The target is the cobalamin biosynthesis protein CbiG from Aphanizomenonaceae.

Target sequence: MCIPQQNIELIFSPGRKQVWVGIGCQKGVSCLLIELGLNKVCQKYRIDPQTIDRIATIETKASEPGLVEFCLKNNFRLQTFSSTTLSSISVPNPSQIITKIMGTPSIAEAAALLCAAQNNSRAQLLVPKEIFRLPNQGSMTIAVATRA

Starting binder sequence: DKKMKKLVEDAIKHPKTARGYINAPVSISLHVDEMGVASERSDELAGEWATLIQELEKLEKKGEDGDKVRKKIKKVLDDIYDEYEEAMAKKNQ

Co-folded model of the target and the binder:
């Protein structure tokens, strides 16, 4: 079977990373709610889940069982940022690698942007904060950043 | 609405695992949002669906039969469709 050259890169490059996902969550959030929320965001914004580089959050959530389970089941790296580092993104900076945002970003938005901006890459929000909650599943927020 | 009918028909297919139920309900939820008929009841039904999926996962881990839970999931999907049809009828008045 012969696959066209353009499609070879898209099909066989599952490691091509285009998006960085930030998650904020309530204590006790279920793995299922996180899966549903991410799936809904990806369908709504036509994001290929294979292009997700990693999940980012605030360091206090590094051991949240639902989030850890979610990352393990889906083979996502989980990266955390301190509250101090996340707060730095809300201060205007004329030499910023991160595209200016309106207002104070949520934890999810700040984590997504900082994660995408690593290695001096320009970052911007593809998906601003989206909130998901369901009875008995907790609540969580998702944001998605891209590199410019 | 042919798209909603197809989404429900696809969701009624019996996935072999509890996690196989994730994509179809998400697609249904997105269609409800696009049509502007999302409601508190539709959120409650989604929560019921999520609880049943978790119950089914627990049964799978124990190696126990899940058919009773699958029937409840199917009932919840029927209820989601009925809520959608009722909301669309009100919108089109």
């Amino acid at each position: 079977m012969c696959i066209p050259q353009q499609n070879i890169e898209l099909i066989f490059s599952p490691g091509r990373k285009q998006v960085w996902v930030g998650i904020g969550c309530q204590k006790g959030v279920s793995c299922l709610l996180i899966e549903l929320g991410l799936n809904k965001v990806c369908q709504k914004y036509r994001i290929d889940p294979q292009t997700i580089d990693r999940i980012a959050t605030i360091e206090t959530k590094a051991s949240e069982p639902g989030l850890v389970e979610f990352c393990l089941k889906n083979n996502f790296r989980l990266q955390t940022f301190s509250s101090t580092t996340l707060s730095s993104i809300s201060v205007p900076n004329p030499s910023q690698i991160i595209t200016k945002i309106m207002g104070t970003p949520s934890i999810a938005e700040a984590a997504a942007l900082l994660c995408a901006a690593q290695n001096n890459s320009r970052a911007q929000l593809l998906v601003p904060k989206e909130i998901f909650r369901l009875p008995n599943q907790g609540s969580m927020t998702i944001a998605v950043a891209t590199r410019a | 609405d042919k798209k909603m009918k197809k989404l429900v028909e696809d969701a009624i297919k019996h996935p072999k695992t509890a996690r196989g139920y994730i994509n179809a309900p998400v697609s249904i939820s997105l269609h409800v949002d696009e049509m502007g008929v999302a409601s508190e009841r539709s959120d409650e039904l989604a929560g019921e669906w999520a609880t049943l999926i978790q119950e089914l996962e627990k049964l799978e881990k124990k190696g126990e039969d899940g058919d009773k839970v699958r029937k409840k999931i199917k009932k919840v999907l029927d209820d989601i469709y009925d809520e959608y049809e009722e909301a669309m009828a009100k919108k089109n008045q």

All structures and outcomes here are computed predictions, untested by experiment.

## Variant 1

Problem: Would A50S+Q54L help or hurt the predicted interaction of the template, the best design so far?

Solution: Hurt, badly. In the template's third helix, Ala50 rests against the target's Gln137, while Gln54 hydrogen-bonds to that residue and packs against the target's Leu32. The variant has no reliable modelled placement. Leucine cannot make the hydrogen bond, and serine makes a small nonpolar contact polar, so either substitution could be responsible.

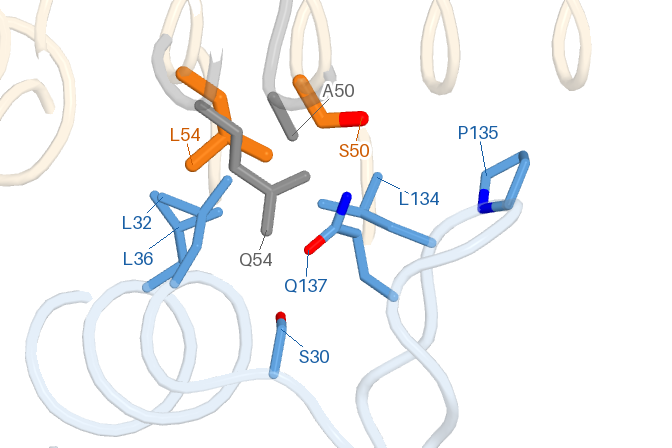
A50S+Q54L near the target's Leu32 and Gln137, with old side chains gray, new ones orange and target residues blue. The close-ups each come from a single predicted structure, whose polar contacts are dashed; the text goes by what most predictions agree on, which may be fewer bonds.

## Variant 2

Problem: Is D43I+T51D+I53R predicted to bind better or worse than the template?

Solution: Far worse, and its position on the target is uncertain. In the third helix, Asp43 only grazes the target's Leu134 and Pro135, and Thr51 its Asn136 and Gln137. Ile53, however, packs against the target's Leu32. Putting charged arginine into that hydrophobic contact is a plausible cause, though it is not tested separately.

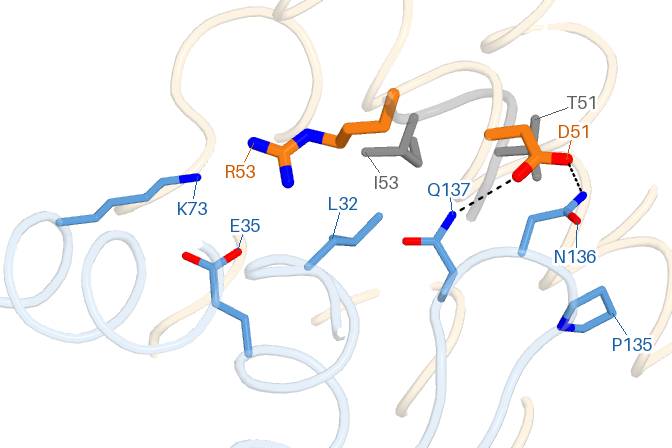
I53R and T51D near the target's Leu32, Asn136 and Gln137.

## Variant 3

Problem: How does Q54E rate for predicted binding: helpful, harmful or neutral?

Solution: Very harmful. This substitution alone leaves no dependable binding arrangement. Glutamate has nearly the shape of glutamine, but it is charged and cannot donate a hydrogen bond. The neutral amide probably suits a site where the binder must both pair with the target's Gln137 and lie against its nonpolar Leu32.

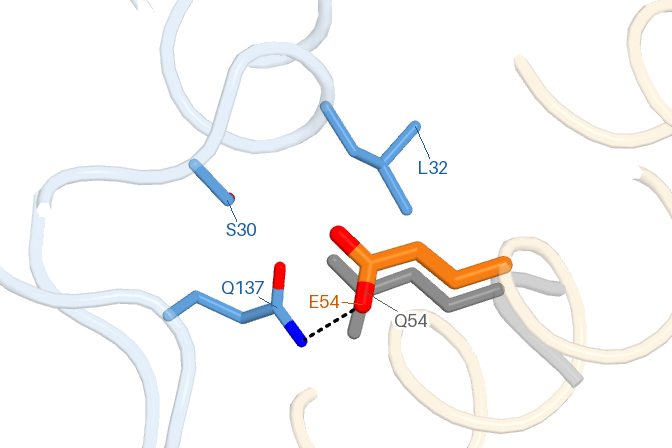
Q54E beside the target's Ser30, Leu32 and Gln137.

## Variant 4

Problem: Is I22Y+G47L expected to outperform the template at binding?

Solution: No, it falls far short and cannot be placed with confidence. Ile22, in the binder's second helix, packs against the target's Leu32 and Leu36, while Gly47, in the third, skims its Leu134 and Pro135. Both substitutions add bulk, and either might crowd the interface.

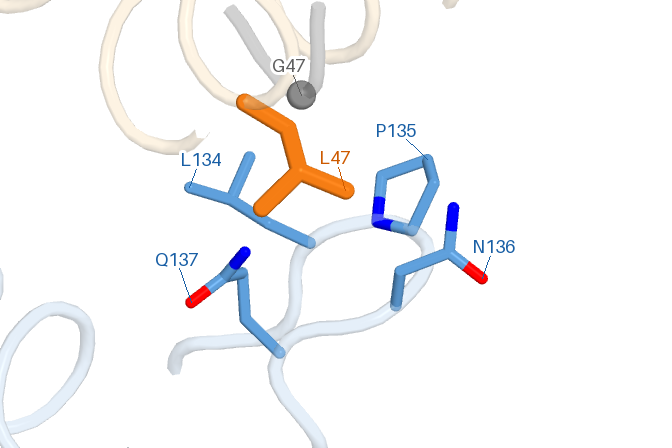
G47L, with the variant overlaid on the template's pose, near the target's Leu134 and Pro135.

## Variant 5

Problem: Would D33T+A46L+I53P help or hurt the modelled interaction?

Solution: Hurt, severely, with no convincing complex emerging. Threonine cannot keep the salt bridge from the binder's Asp33, in the second helix, to the target's Lys40. Proline replaces the isoleucine that meets the target's Leu32 and may also distort the third helix. The binder's Ala46 only brushes the target's Leu134, making it a less obvious suspect, but the effects cannot be separated.

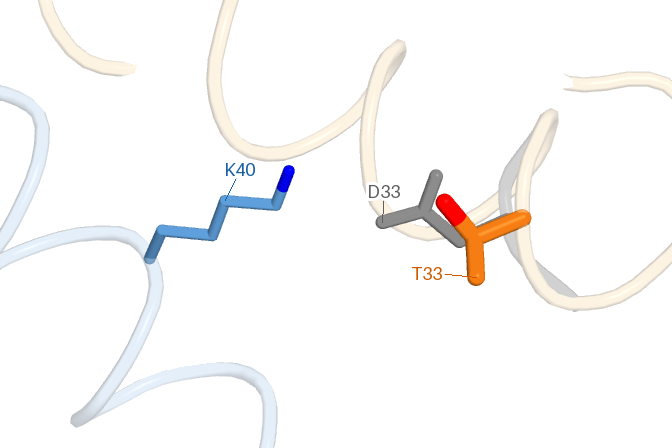
D33T, with the variant overlaid on the template's pose, beside the target's Lys40.

## Variant 6

Problem: Should L30F+D33S give better or worse predicted binding than the template?

Solution: Much worse. Leu30, in the second helix, lies against the target's Lys40, Gln43 and Lys44, whose side chains have nonpolar stretches that suit leucine. Phenylalanine keeps only the Lys40 contact, and Ser33 gives up the salt bridge without finding a steady partner. These losses together seem to outweigh a new hydrogen bond from the binder's Arg19 to the target's Asn74.

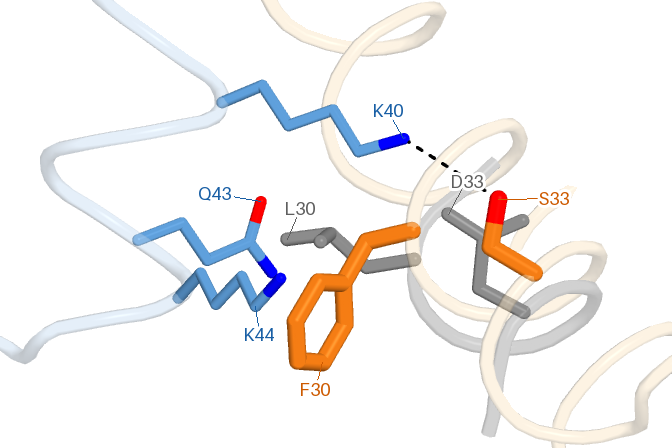
L30F+D33S facing the target's Lys40, Gln43 and Lys44.

## Variant 7

Problem: Is G47N+I53Y helpful, harmful or neutral for predicted binding?

Solution: Strongly harmful, leaving the docking unresolved. Asparagine adds a side chain where the binder's Gly47 passes the target's Leu134 and Pro135. Tyrosine puts a large ring where Ile53 meets the target's Leu32. Both sites may have little spare room, although each has only been changed alongside other positions.

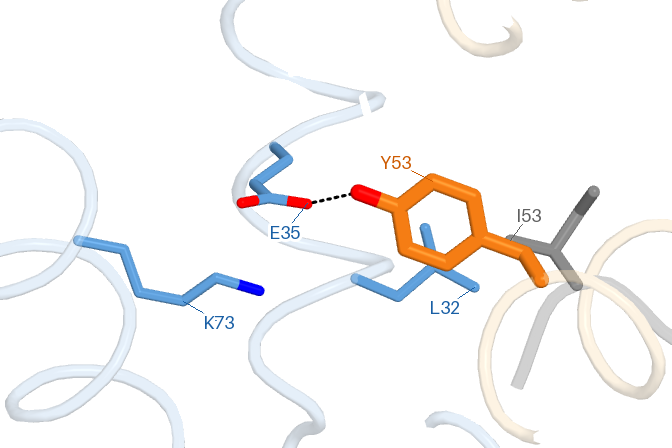
I53Y near the target's Leu32, Glu35 and Lys73.

## Variant 8

Problem: Does S27Q+M35K outperform the template in predicted binding?

Solution: Yes, it does. Both sites are in the second helix. Ser27 hydrogen-bonds to the target's Gln43, whereas Gln27 hardly reaches it, and neither methionine nor lysine at 35 holds a target contact.

Nearby, the binder's Asn23 switches its hydrogen bond from the target's Asn39 to Gln43. The binder's Ser29 gains packing against Lys40, and its Arg19 hydrogen-bonds to Asn74. The benefit may come from this rearrangement, and neither substitution can claim it alone. Both enter the template.

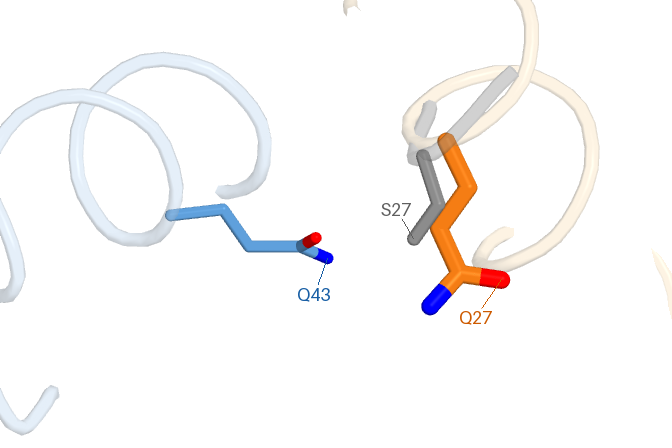
S27Q beside the target's Gln43.

## Variant 9

Problem: Would H31L help or hurt the predicted interaction?

Solution: Help. Yet neither histidine nor leucine at this second-helix position steadily touches the target. Elsewhere, the binder's Ile22 gains packing against the target's Glu35. The binder's Arg19 loses its salt bridge to Glu35 and its hydrogen bond to Asn74, but also escapes the like charge of the target's Lys73.

These contacts do not clearly explain the gain. Leucine favors helices and might steady the binder itself. H31L is carried forward.

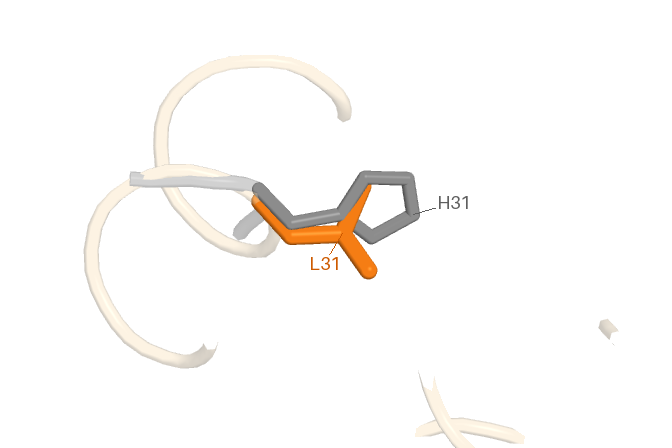
H31L, with no target residue close enough to be drawn.

## Variant 10

Problem: Is P25H+D33E+K61R expected to bind better or worse than the template?

Solution: Better. His25 keeps proline's packing against the target's Leu36 and may suit the second helix better. The longer Glu33 extends the salt bridging from the target's Lys40 to Lys44, though it also approaches the target's negatively charged Glu130. Arg61, in the third helix, just reaches the target's Glu69, where lysine had no steady contact.

The binder's Ile22 trades packing on Asn39 for Leu32, and its Asn23 loses the hydrogen bond to Gln43. No substitution is isolated here, and all three join the template.

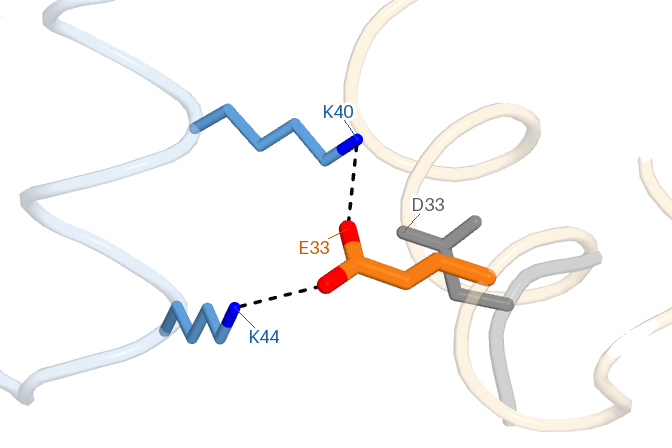
D33E with the target's Lys40 and Lys44.

## Variant 11

Problem: How does L30Y+E44P+A50F rate for predicted binding: helpful, harmful or neutral?

Solution: Very harmful, with no trustworthy placement. Rings replace the binder's Leu30, which lies against the target's Lys40, Gln43 and Lys44, and its small Ala50, which meets Gln137. The binder's Glu44 scarcely touches the target's Pro135, but proline there could disrupt the third helix. Any of these might contribute.

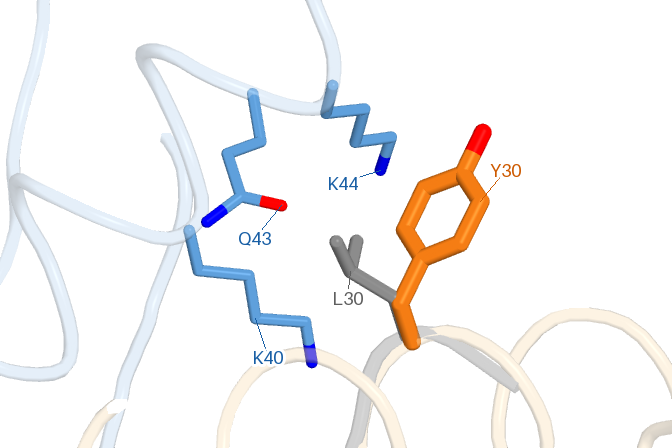
L30Y, with the variant overlaid on the template's pose, near the target's Lys40, Gln43 and Lys44.

## Variant 12

Problem: Is E33D+E40D predicted to outperform the template?

Solution: No, they perform alike. Asp33 keeps the salt bridge to the target's Lys40, loses the one to Lys44 and no longer sits near the like charge of Glu130. Binder position 40, in the third helix, has no steady target contact with either acid. The bridge to Lys44 therefore looks dispensable, perhaps because it comes with some repulsion. The template stays.

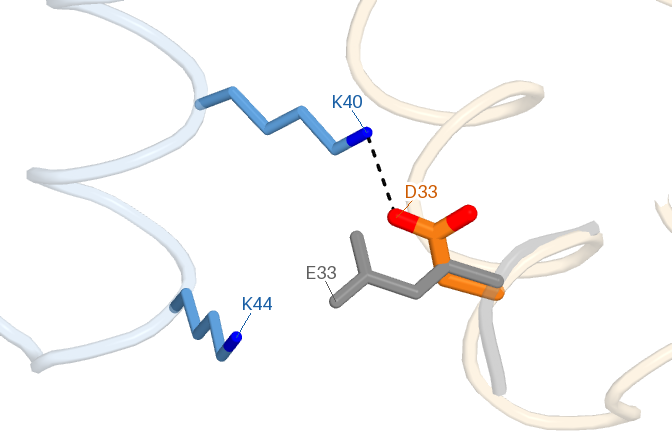
E33D beside the target's Lys40 and Lys44.

## Variant 13

Problem: Would I22V+R61M help or hurt the modelled interaction?

Solution: Neither, really. The smaller Val22 loses contact with the target's Leu32 but still packs against its Glu35 and Leu36. Met61 drops arginine's faint contact with the target's Glu69. A compact, branched hydrophobic residue seems sufficient at 22, and the charge at 61 appears to matter little. Neither substitution is kept.

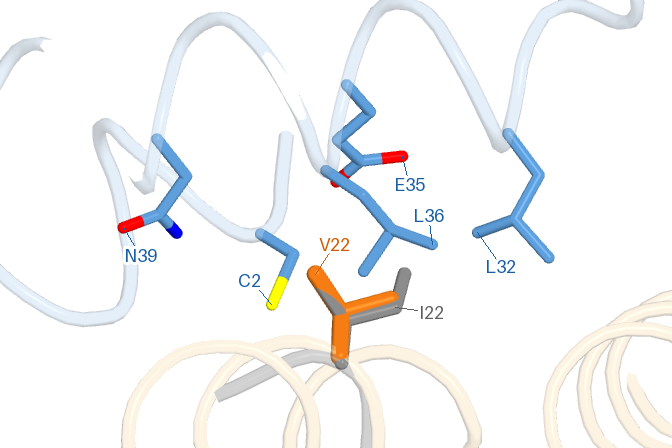
I22V near the target's Leu32, Glu35 and Leu36.

## Variant 14

Problem: Would E33D+A46F+T51S have better or worse predicted binding than the template?

Solution: About the same. Asp33 again bridges only to the target's Lys40, and Phe46, despite its size, merely brushes the target's Leu134, as alanine does. The template's Thr51 now hydrogen-bonds to the target's Gln137, whereas serine only grazes Asn136 and Gln137. The binder's Ser29 also loses its packing against Lys40. These contacts appear expendable in this combination, and the template is unchanged.

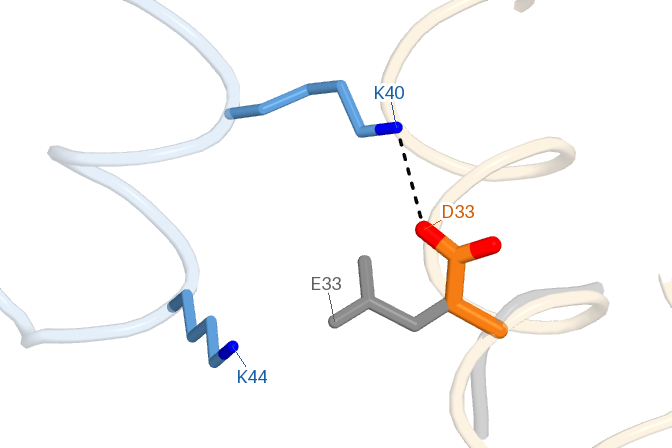
E33D with the target's Lys40 and Lys44.

## Variant 15

Problem: Is L30Y alone helpful, harmful or neutral for predicted binding?

Solution: Harmful. Tyr30 still packs against the target's Gln43 and Lys44 but loses Lys40, and the binder's Ser29 loses its hydrogen bond to that lysine. Easing the binder's Glu33 away from the target's Glu130 does not compensate. Like phenylalanine earlier, tyrosine covers only part of the patch, which suggests that a rigid ring fits less well than leucine. The template keeps Leu30.

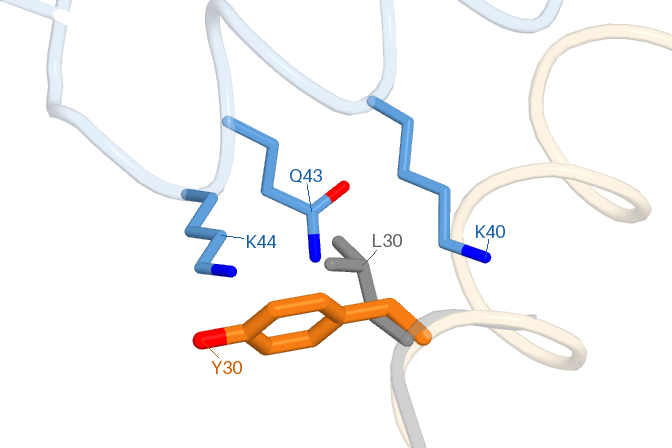
L30Y facing the target's Lys40, Gln43 and Lys44.

## What the target favors

The best design is variant 10, carrying P25H+S27Q+H31L+D33E+M35K+K61R. It is predicted to bind far better than the starting design, with a confidently modelled interface.

Final binder sequence: DKKMKKLVEDAIKHPKTARGYINAHVQISLLVEEKGVASERSDELAGEWATLIQELEKLERKGEDGDKVRKKIKKVLDDIYDEYEEAMAKKNQ

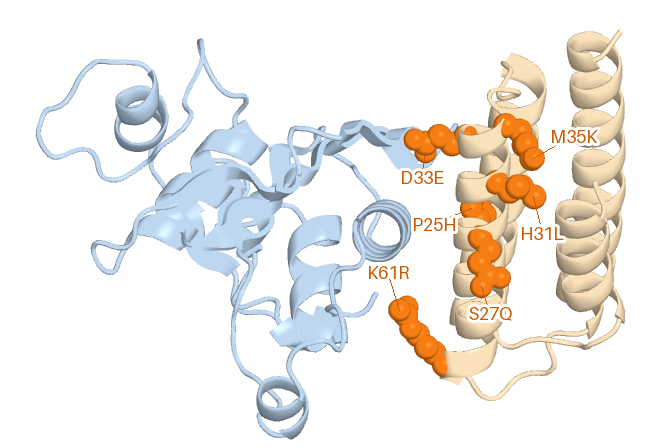
The final complex, with the target pale blue, the binder pale orange and side chains that differ from the start as orange spheres.

Along the binder's second helix, the predictions favor compact hydrophobic residues: isoleucine or valine at 22 and Val26 against the target's Leu36, which His25 also touches, and leucine at 30 across Lys40, Gln43 and Lys44. The target's Lys40 also takes a hydrogen bond from Ser29 and a salt bridge from position 33, where aspartate and glutamate serve about equally. Leu31 is favored despite making no steady target contact.

Along the third helix, they favor keeping Ile53 against the target's Leu32, the small Ala50 against Gln137, and neutral Gln54 touching both. The binder's Thr51 adds an apparently optional hydrogen bond to Gln137, and its Glu57 forms a salt bridge with the target's Lys73, though that position is never varied.

The clearest things to avoid, by these predictions, are glutamate at binder position 54 and tyrosine at 30, each harmful alone. Evidence from combined substitutions also cautions against losing the acid at 33, rings at 22, 30, 50 or 53, arginine at 53, enlarging Gly47 and introducing proline into the third helix.